# Designing a nanobody against ribosomal protein L22

The target is 50S ribosomal protein L22 from the Patescibacteria group.

Target sequence: MFKESVYNDKNIQISPRKLRLLVETSKKLTVLSALSKLKFTNTKSARVLVKAIETAIATAKNNYNLIPETLKFTSFIVNEGPKTKRTDKSHGSRFARGIIIRRHSRLNMTVKGQIK

Starting nanobody, numbered sequentially along the chain: QLQLVETGGGLVKPGGSLRLSCVVSGFTSSSYRSAWVRQAPGKELEWVSSIHPSDGKTYYEDSVKGRFTISTDNAKNTLYLQMSSLKPEDTAVYYCARLDEELKVYAYWGQGTQVTVSS

Structure prediction before any mutation:
Amino acid sequence: MFKESVYNDKNIQISPRKLRLLVETSKKLTVLSALSKLKFTNTKSARVLVKAIETAIATAKNNYNLIPETLKFTSFIVNEGPKTKRTDKSHGSRFARGIIIRRHSRLNMTVKGQIK
Amino acid sequence: QLQLVETGGGLVKPGGSLRLSCVVSGFTSSSYRSAWVRQAPGKELEWVSSIHPSDGKTYYEDSVKGRFTISTDNAKNTLYLQMSSLKPEDTAVYYCARLDEELKVYAYWGQGTQVTVSS
């Protein structure tokens, strides 16, 4: 019998474009294979996904008694999240301050696996 | 739609040789840094070799220097790893990987090819 485990993060301080590239390639893999490749990649974006996947595995294993080796993604989606504005300090006192908009992401992930 | 497909793995005796190939579709191979990465049973992924498109320079992990050679054939969009003097510790699944130039990360991976070095 199979069961699903859900993970959500509503405010990741990484742009959807950066995060989505890694998600799109990872979602085609088993959960454990994706975890290994993201750990190897080891960028800021990859480390956020590693944390999310490790949490999803722990929940699946401990709360739902799923076999980690059988885990696959049933959804792995990045959407636009909130934006923050910052003053552009690189222009300093020479010019009027600029505004930088930083994009954030929402991450929704569902994994499915076999019950022990 | 980027696809990488590794071939050329197999079973070989110690001291033997294999050539791995990675065919890439959807890329211009001259624009991307390419690497071979392996995973031994129960181990984490290990970088093996890279080739940089800007100058063609090649780089190797210490344990494979002098035994492995990375190369490309841009006309065929193919990355190669020539392995010689193979040892049992070279047993692993070998992946090819490509760097996304905009984001500077190895985001693209093949399915891997198994190399087994055993008597």

All structures and effects on binding described here are computed predictions, not laboratory measurements.

## Design 1: Y106R

If Y106R in the binder's CDR3 loop were the only change to the starting sequence, would binding remain the same?

Result: No, it is predicted to decrease. Y106 makes a backbone hydrogen bond to target T41. Arginine could in principle keep that bond, yet the variant cannot be placed reliably on the target, suggesting that the side chain matters too. The starting nanobody remains the parent sequence, the best design so far.

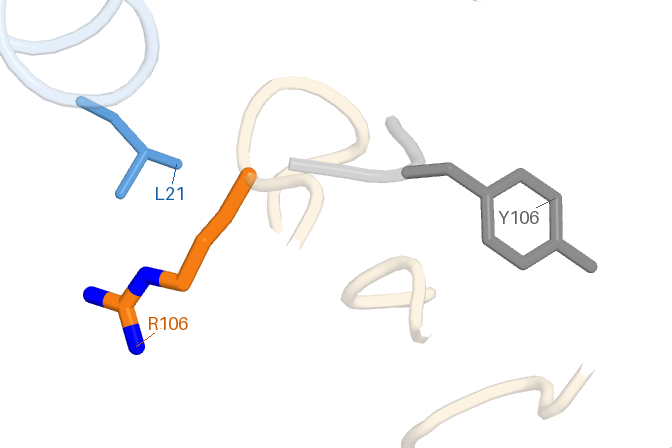
Y106R overlaid on the parent's pose near target L21, with the old side chain gray, the new one orange and the target blue. In every panel, a dashed line is a polar contact in that particular model; the text goes by what most predictions agree on, which may be fewer bonds.

## Design 2: A107L

Does A107L in CDR3 bring about stronger binding than that of the parent sequence?

Result: Yes, much stronger binding is predicted. A107 touches target L21 and makes a backbone hydrogen bond to target T25, whereas leucine rests against target L22 and T25. Its larger nonpolar side chain probably covers this helical surface better, outweighing its neighbors' lost contacts with target L21, T41 and T43. A107L is carried forward.

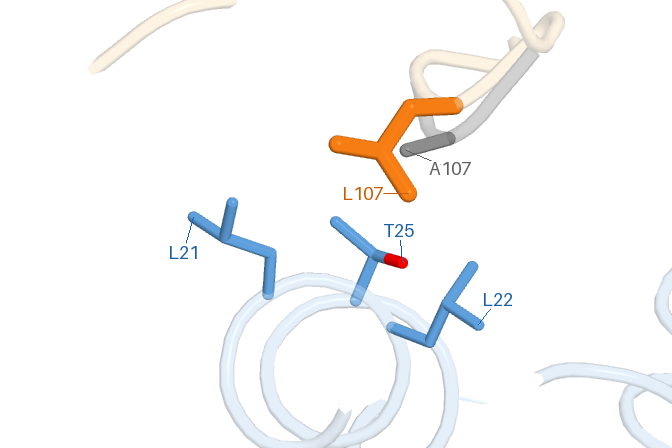
A107L beside target L21, L22 and T25.

## Design 3: Y32L, H52D and L107A

Should Y32L in CDR1, H52D in CDR2 and L107A in CDR3 go into affinity maturation?

Result: No; they seem to undermine predicted binding severely. Binder positions 32 and 52 make no lasting target contact before or after. Alanine at 107 trades packing against target L22 and T25 for a backbone hydrogen bond to T25. Given design 2, losing leucine is the likeliest cause.

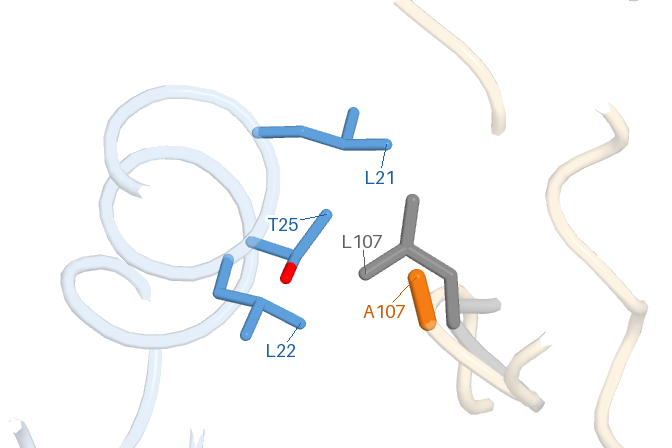
L107A beside target L21, L22 and T25.

## Design 4: L103I

If L103I in CDR3 were the only difference from the parent sequence, would binding remain the same?

Result: Yes, it is predicted to stay about the same. Leucine lies against target K18, L21 and L22, while isoleucine reaches only L21. Keeping a hydrophobic contact there may be enough in this setting. The parent sequence retains L103.

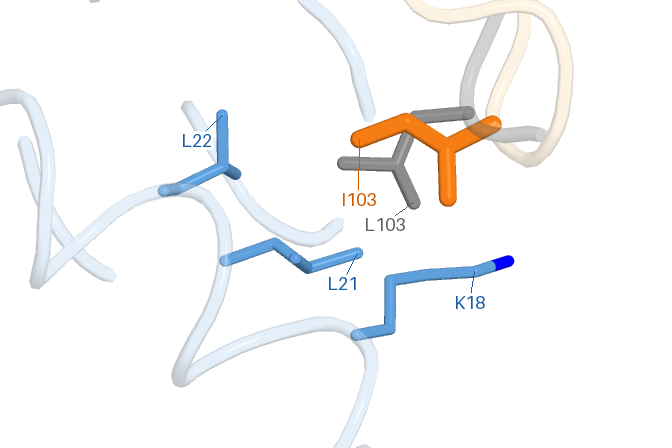
L103I with target K18, L21 and L22.

## Design 5: V105I and Y108T

Do the CDR3 mutations V105I and Y108T bring about stronger binding?

Result: No, predicted binding weakens. Binder residue 105 shifts from target T41 to L22, and the shorter threonine at 108 loses tyrosine's contact with target T25. Binder Y106 gains contact with target F40, but binder E102 loses its salt bridge to target R17 and binder L107 leaves target L22. Either mutation could be responsible, and neither is kept.

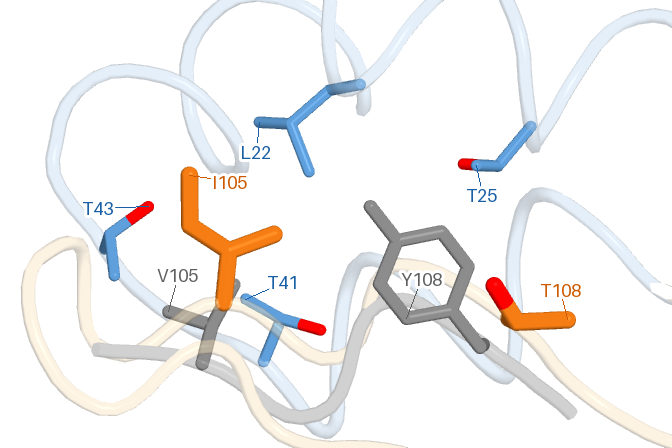
V105I and Y108T with target L22, T25, T41 and T43.

## Design 6: E102T and Y108R

Should E102T and Y108R, both in CDR3, enter affinity maturation?

Result: No; they are predicted to reduce binding. Threonine gives up the salt bridge to target R17. Arginine replaces a ring resting on target T25 with a positive charge near target K28, which probably repels it. Binder L107 also stops packing against target L22 and T25, though its backbone now bonds to T25.

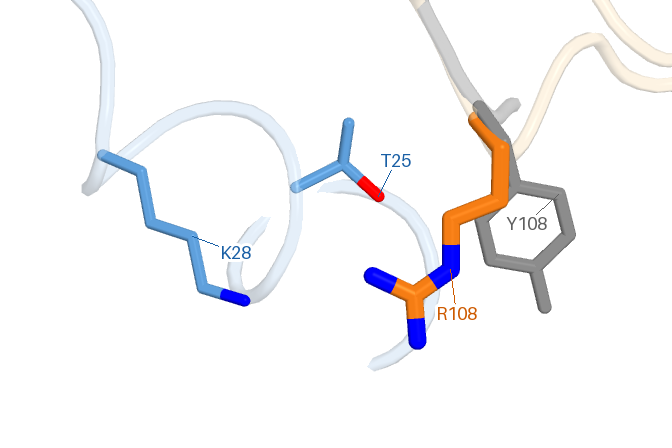
Y108R near target T25 and K28.

## Design 7: E102T, L103Y and V105A

If CDR3 differed from the parent sequence only by E102T, L103Y and V105A, would binding stay the same?

Result: No, it is predicted to increase. T102 loses the salt bridge to target R17, but Y103 hydrogen bonds to that arginine, keeping contact with target L21 while releasing K18 and L22. Where valine pressed against target T41, A105 only grazes the surface. Binder Y106 gains target F40, and binder L107 loses target T25. The benefit cannot be assigned to one mutation, and all three are carried forward.

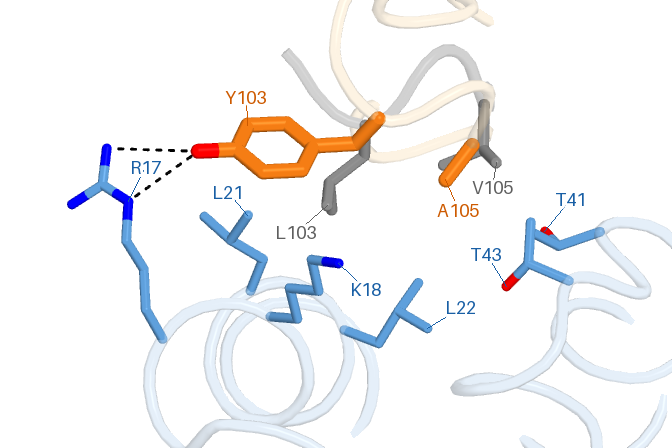
L103Y and V105A with target R17, K18, L21, L22, T41 and T43.

## Design 8: Y103D, K104T and Y106H

Do Y103D, K104T and Y106H in CDR3 strengthen binding?

Result: No, predicted binding weakens sharply, and no dependable complex emerges. In the parent sequence, Y103 engages target R17 and L21, K104 brushes target T43, and Y106 meets target F40. Replacing both tyrosines may remove too much packing surface.

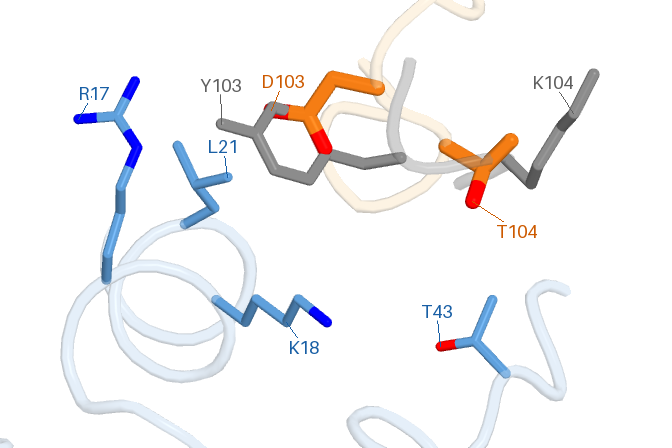
Y103D and K104T overlaid on the parent's pose, with target R17, K18, L21 and T43.

## Design 9: L99E

Should L99E, near the start of CDR3, go into affinity maturation?

Result: Not on its own; it seems to undermine predicted binding. Neither leucine nor glutamate here touches the target consistently. Binder Y103 gains contact with target K18 and binder Y106 a backbone hydrogen bond to target T41, so the contacts do not explain the decline.

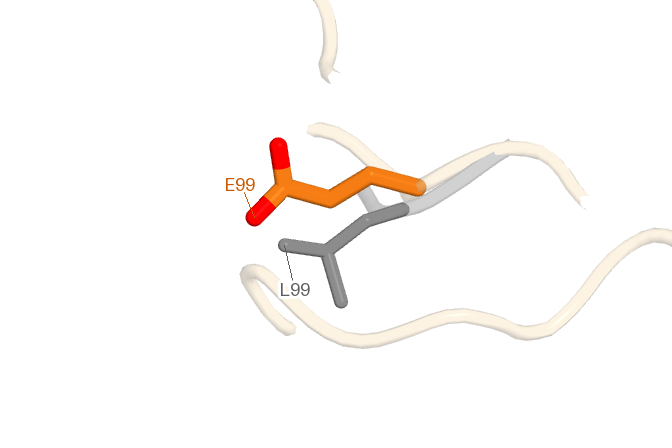
L99E, with no target residue close enough to draw.

## Design 10: Y103F, A105S and Y106T

With Y103F, A105S and Y106T in CDR3 as the only changes, would binding hold steady?

Result: No, it is predicted to fall steeply, and the binder's placement becomes uncertain. Phenylalanine lacks the hydroxyl that probably bonds Y103 to target R17, serine adds polarity where alanine skims target L22, T41 and T43, and threonine removes the ring beside target F40. Any of these could contribute, and none is kept.

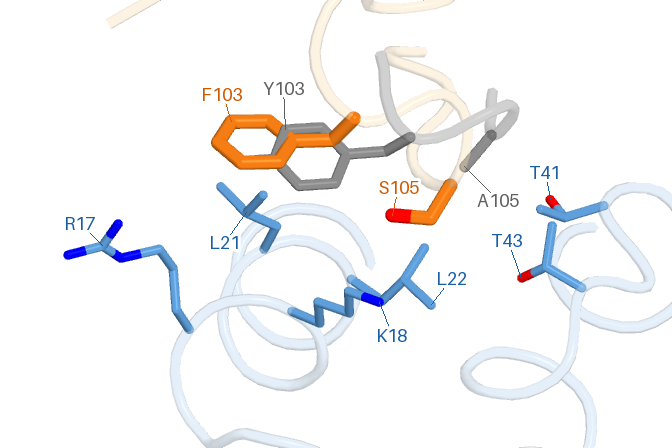
Y103F and A105S with target R17, K18, L21, L22, T41 and T43.

## Design 11: L99E and Y103L

Do L99E and Y103L in CDR3 give stronger binding than the parent sequence?

Result: Yes, stronger binding is predicted. E99 still has no stable target contact. L103 gives up tyrosine's hydrogen bond to target R17 but spreads across target K18, L21 and L22. Binder T102 takes over bonding to R17 and also meets target L21, while binder Y106 regains its backbone bond to target T41.

Only Y103L separates this design from design 9, so leucine earns the credit when E99 is present. Both mutations are carried forward.

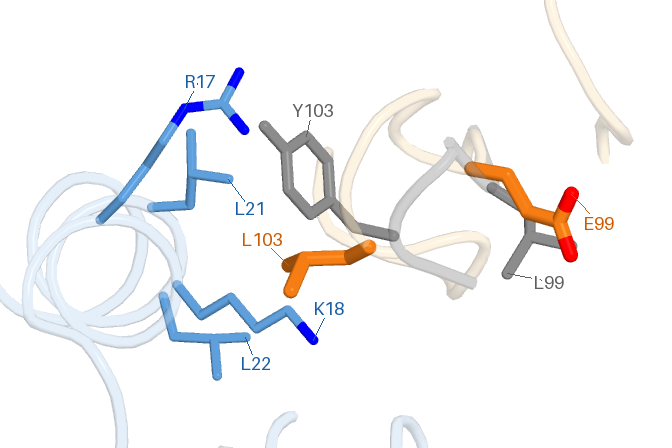
Y103L and L99E with target R17, K18, L21 and L22.

## Design 12: D100G, A105R and Y106R

Do the CDR3 mutations D100G, A105R and Y106R belong in affinity maturation?

Result: No; modelled binding suffers greatly, with no trustworthy arrangement of the complex. In the parent sequence, D100 skims target L21, A105 skims target T41 and T43, and Y106 holds target F40 and T41. Removing an acid and adding two arginines may be unfavorable against a site rich in positive charge, and glycine may loosen the loop.

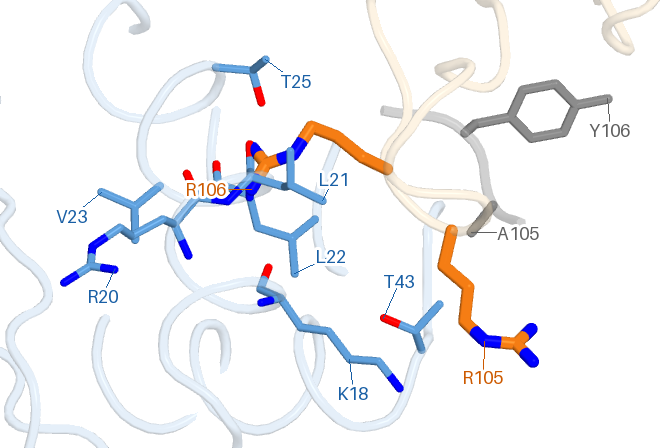
A105R and Y106R overlaid on the parent's pose, with target K18, R20, L21, L22, V23, T25 and T43.

## Design 13: Y106R

If Y106R alone distinguished a design from the current parent sequence, would binding remain the same?

Result: No, a large decrease is predicted. Y106 now both rests against target F40 and bonds through its backbone to target T41, whereas the arginine variant has no reliable placement. A flexible, charged chain seems a poor substitute for a ring beside phenylalanine, so tyrosine stays.

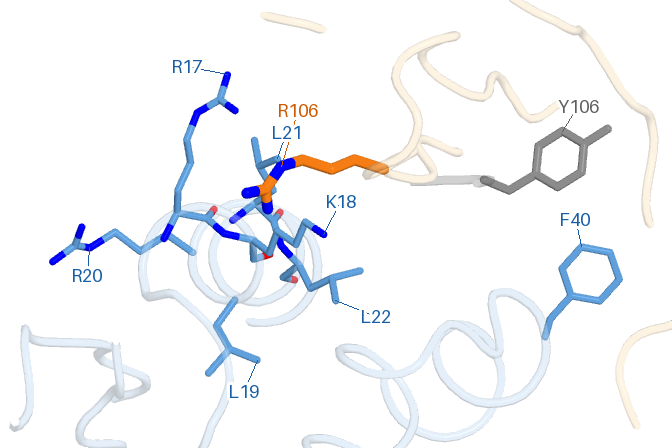
Y106R overlaid on the parent's pose, with target R17 through L22 and F40.

## Design 14: T102P, Y106N and L107V

Do T102P, Y106N and L107V in CDR3 bring about tighter binding?

Result: No, computed binding is far weaker, and the bound geometry is uncertain. Proline removes threonine's hydroxyl near target R17, asparagine removes the ring against target F40, and valine shortens the side chain spanning target L21, L22 and T25. Their effects cannot be separated, and all are dropped.

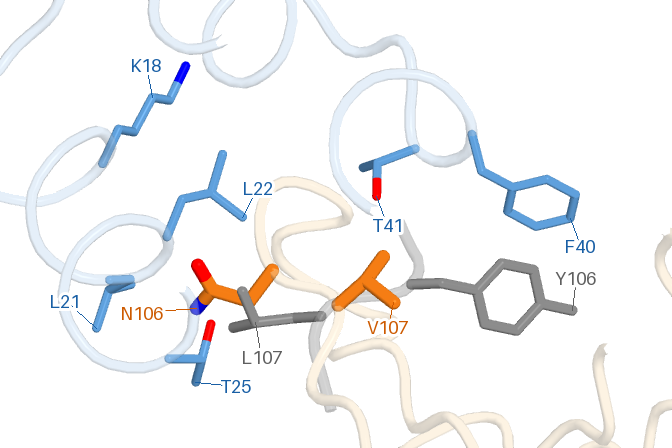
L107V and Y106N with target K18, L21, L22, T25, F40 and T41.

## Design 15: T102Y, L103E and L107N

Should affinity maturation take up T102Y, L103E and L107N in CDR3?

Result: No; they are expected to undermine binding badly. Y102 touches target R17 and L21 without threonine's hydrogen bond. E103 abandons target K18, L21 and L22 to bond with target T43 and S45. N107 still meets target L22 and bonds to target T25 and the backbone of target L21. The new hydrogen bonds apparently cannot repay the lost hydrophobic packing, perhaps because polar groups must shed water to form them.

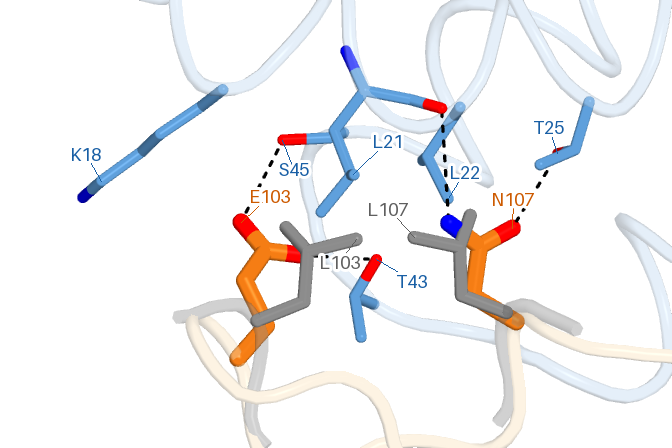
L107N and L103E with target K18, L21, L22, T25, T43 and S45.

## Design 16: Y106H and Y108T

If Y106H and Y108T in CDR3 were the only differences, would binding be unchanged?

Result: No, it is predicted to drop greatly, leaving no convincing model of the complex. The parent's Y106 lies against target F40 and its Y108 against target T25. Smaller, polar replacements probably cover these surfaces less well, though neither is tested alone. Both tyrosines stay.

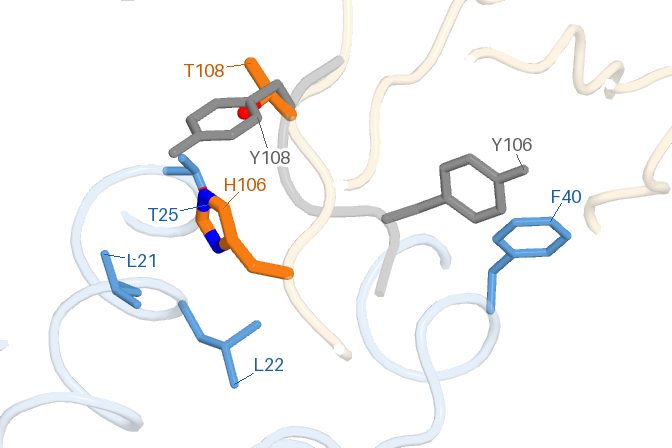
Y106H and Y108T overlaid on the parent's pose, with target L21, L22, T25 and F40.

## Design 17: A105I

Does A105I in CDR3 bring about stronger binding?

Result: No, predicted binding weakens greatly. Alanine only brushes target T41 and T43. Isoleucine settles against T41, but binder Y106 loses its hold on target F40 and T41, and binder T102 its hydrogen bond to target R17. The added bulk appears to displace the surrounding loop, and alanine stays.

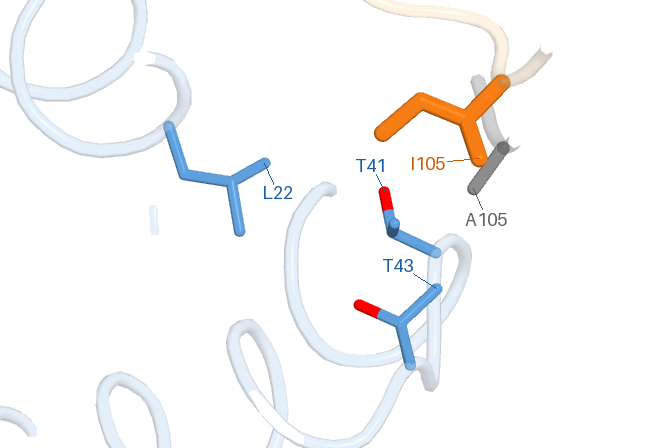
A105I with target L22, T41 and T43.

## What this target wants from a binder

Design 11 ranks highest and is predicted to bind far better than the starting nanobody. It carries L99E, E102T, V105A and A107L.

Final sequence: QLQLVETGGGLVKPGGSLRLSCVVSGFTSSSYRSAWVRQAPGKELEWVSSIHPSDGKTYYEDSVKGRFTISTDNAKNTLYLQMSSLKPEDTAVYYCAREDETLKAYLYWGQGTQVTVSS

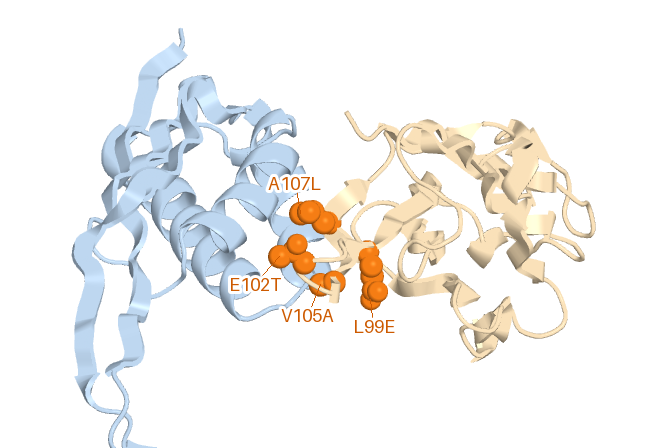
The final complex, with the target pale blue, the binder pale orange and side chains that differ from the start as orange spheres.

In this confidently modelled interface, binder framework residues V37, L45, W47, Y95 and W109 cover the target helix bearing S36, K37 and F40. These nonpolar and aromatic positions are never varied, so their preferences remain untested.

In CDR3, the predictions favor leucines at 103 and 107 over the target's L21 and L22 patch, with the clearest gain at 107. They favor tyrosine at 106 beside target F40 and T41, and small alanine over isoleucine at 105. Less certainly, they support threonine at 102 for bonding to target R17 and tyrosine at 108 against target T25. Binder E99 shows no benefit of its own.

The predictions argue against replacing the two leucines with polar residues, placing positive charge near target K28, crowding binder position 105 or giving up binder Y106.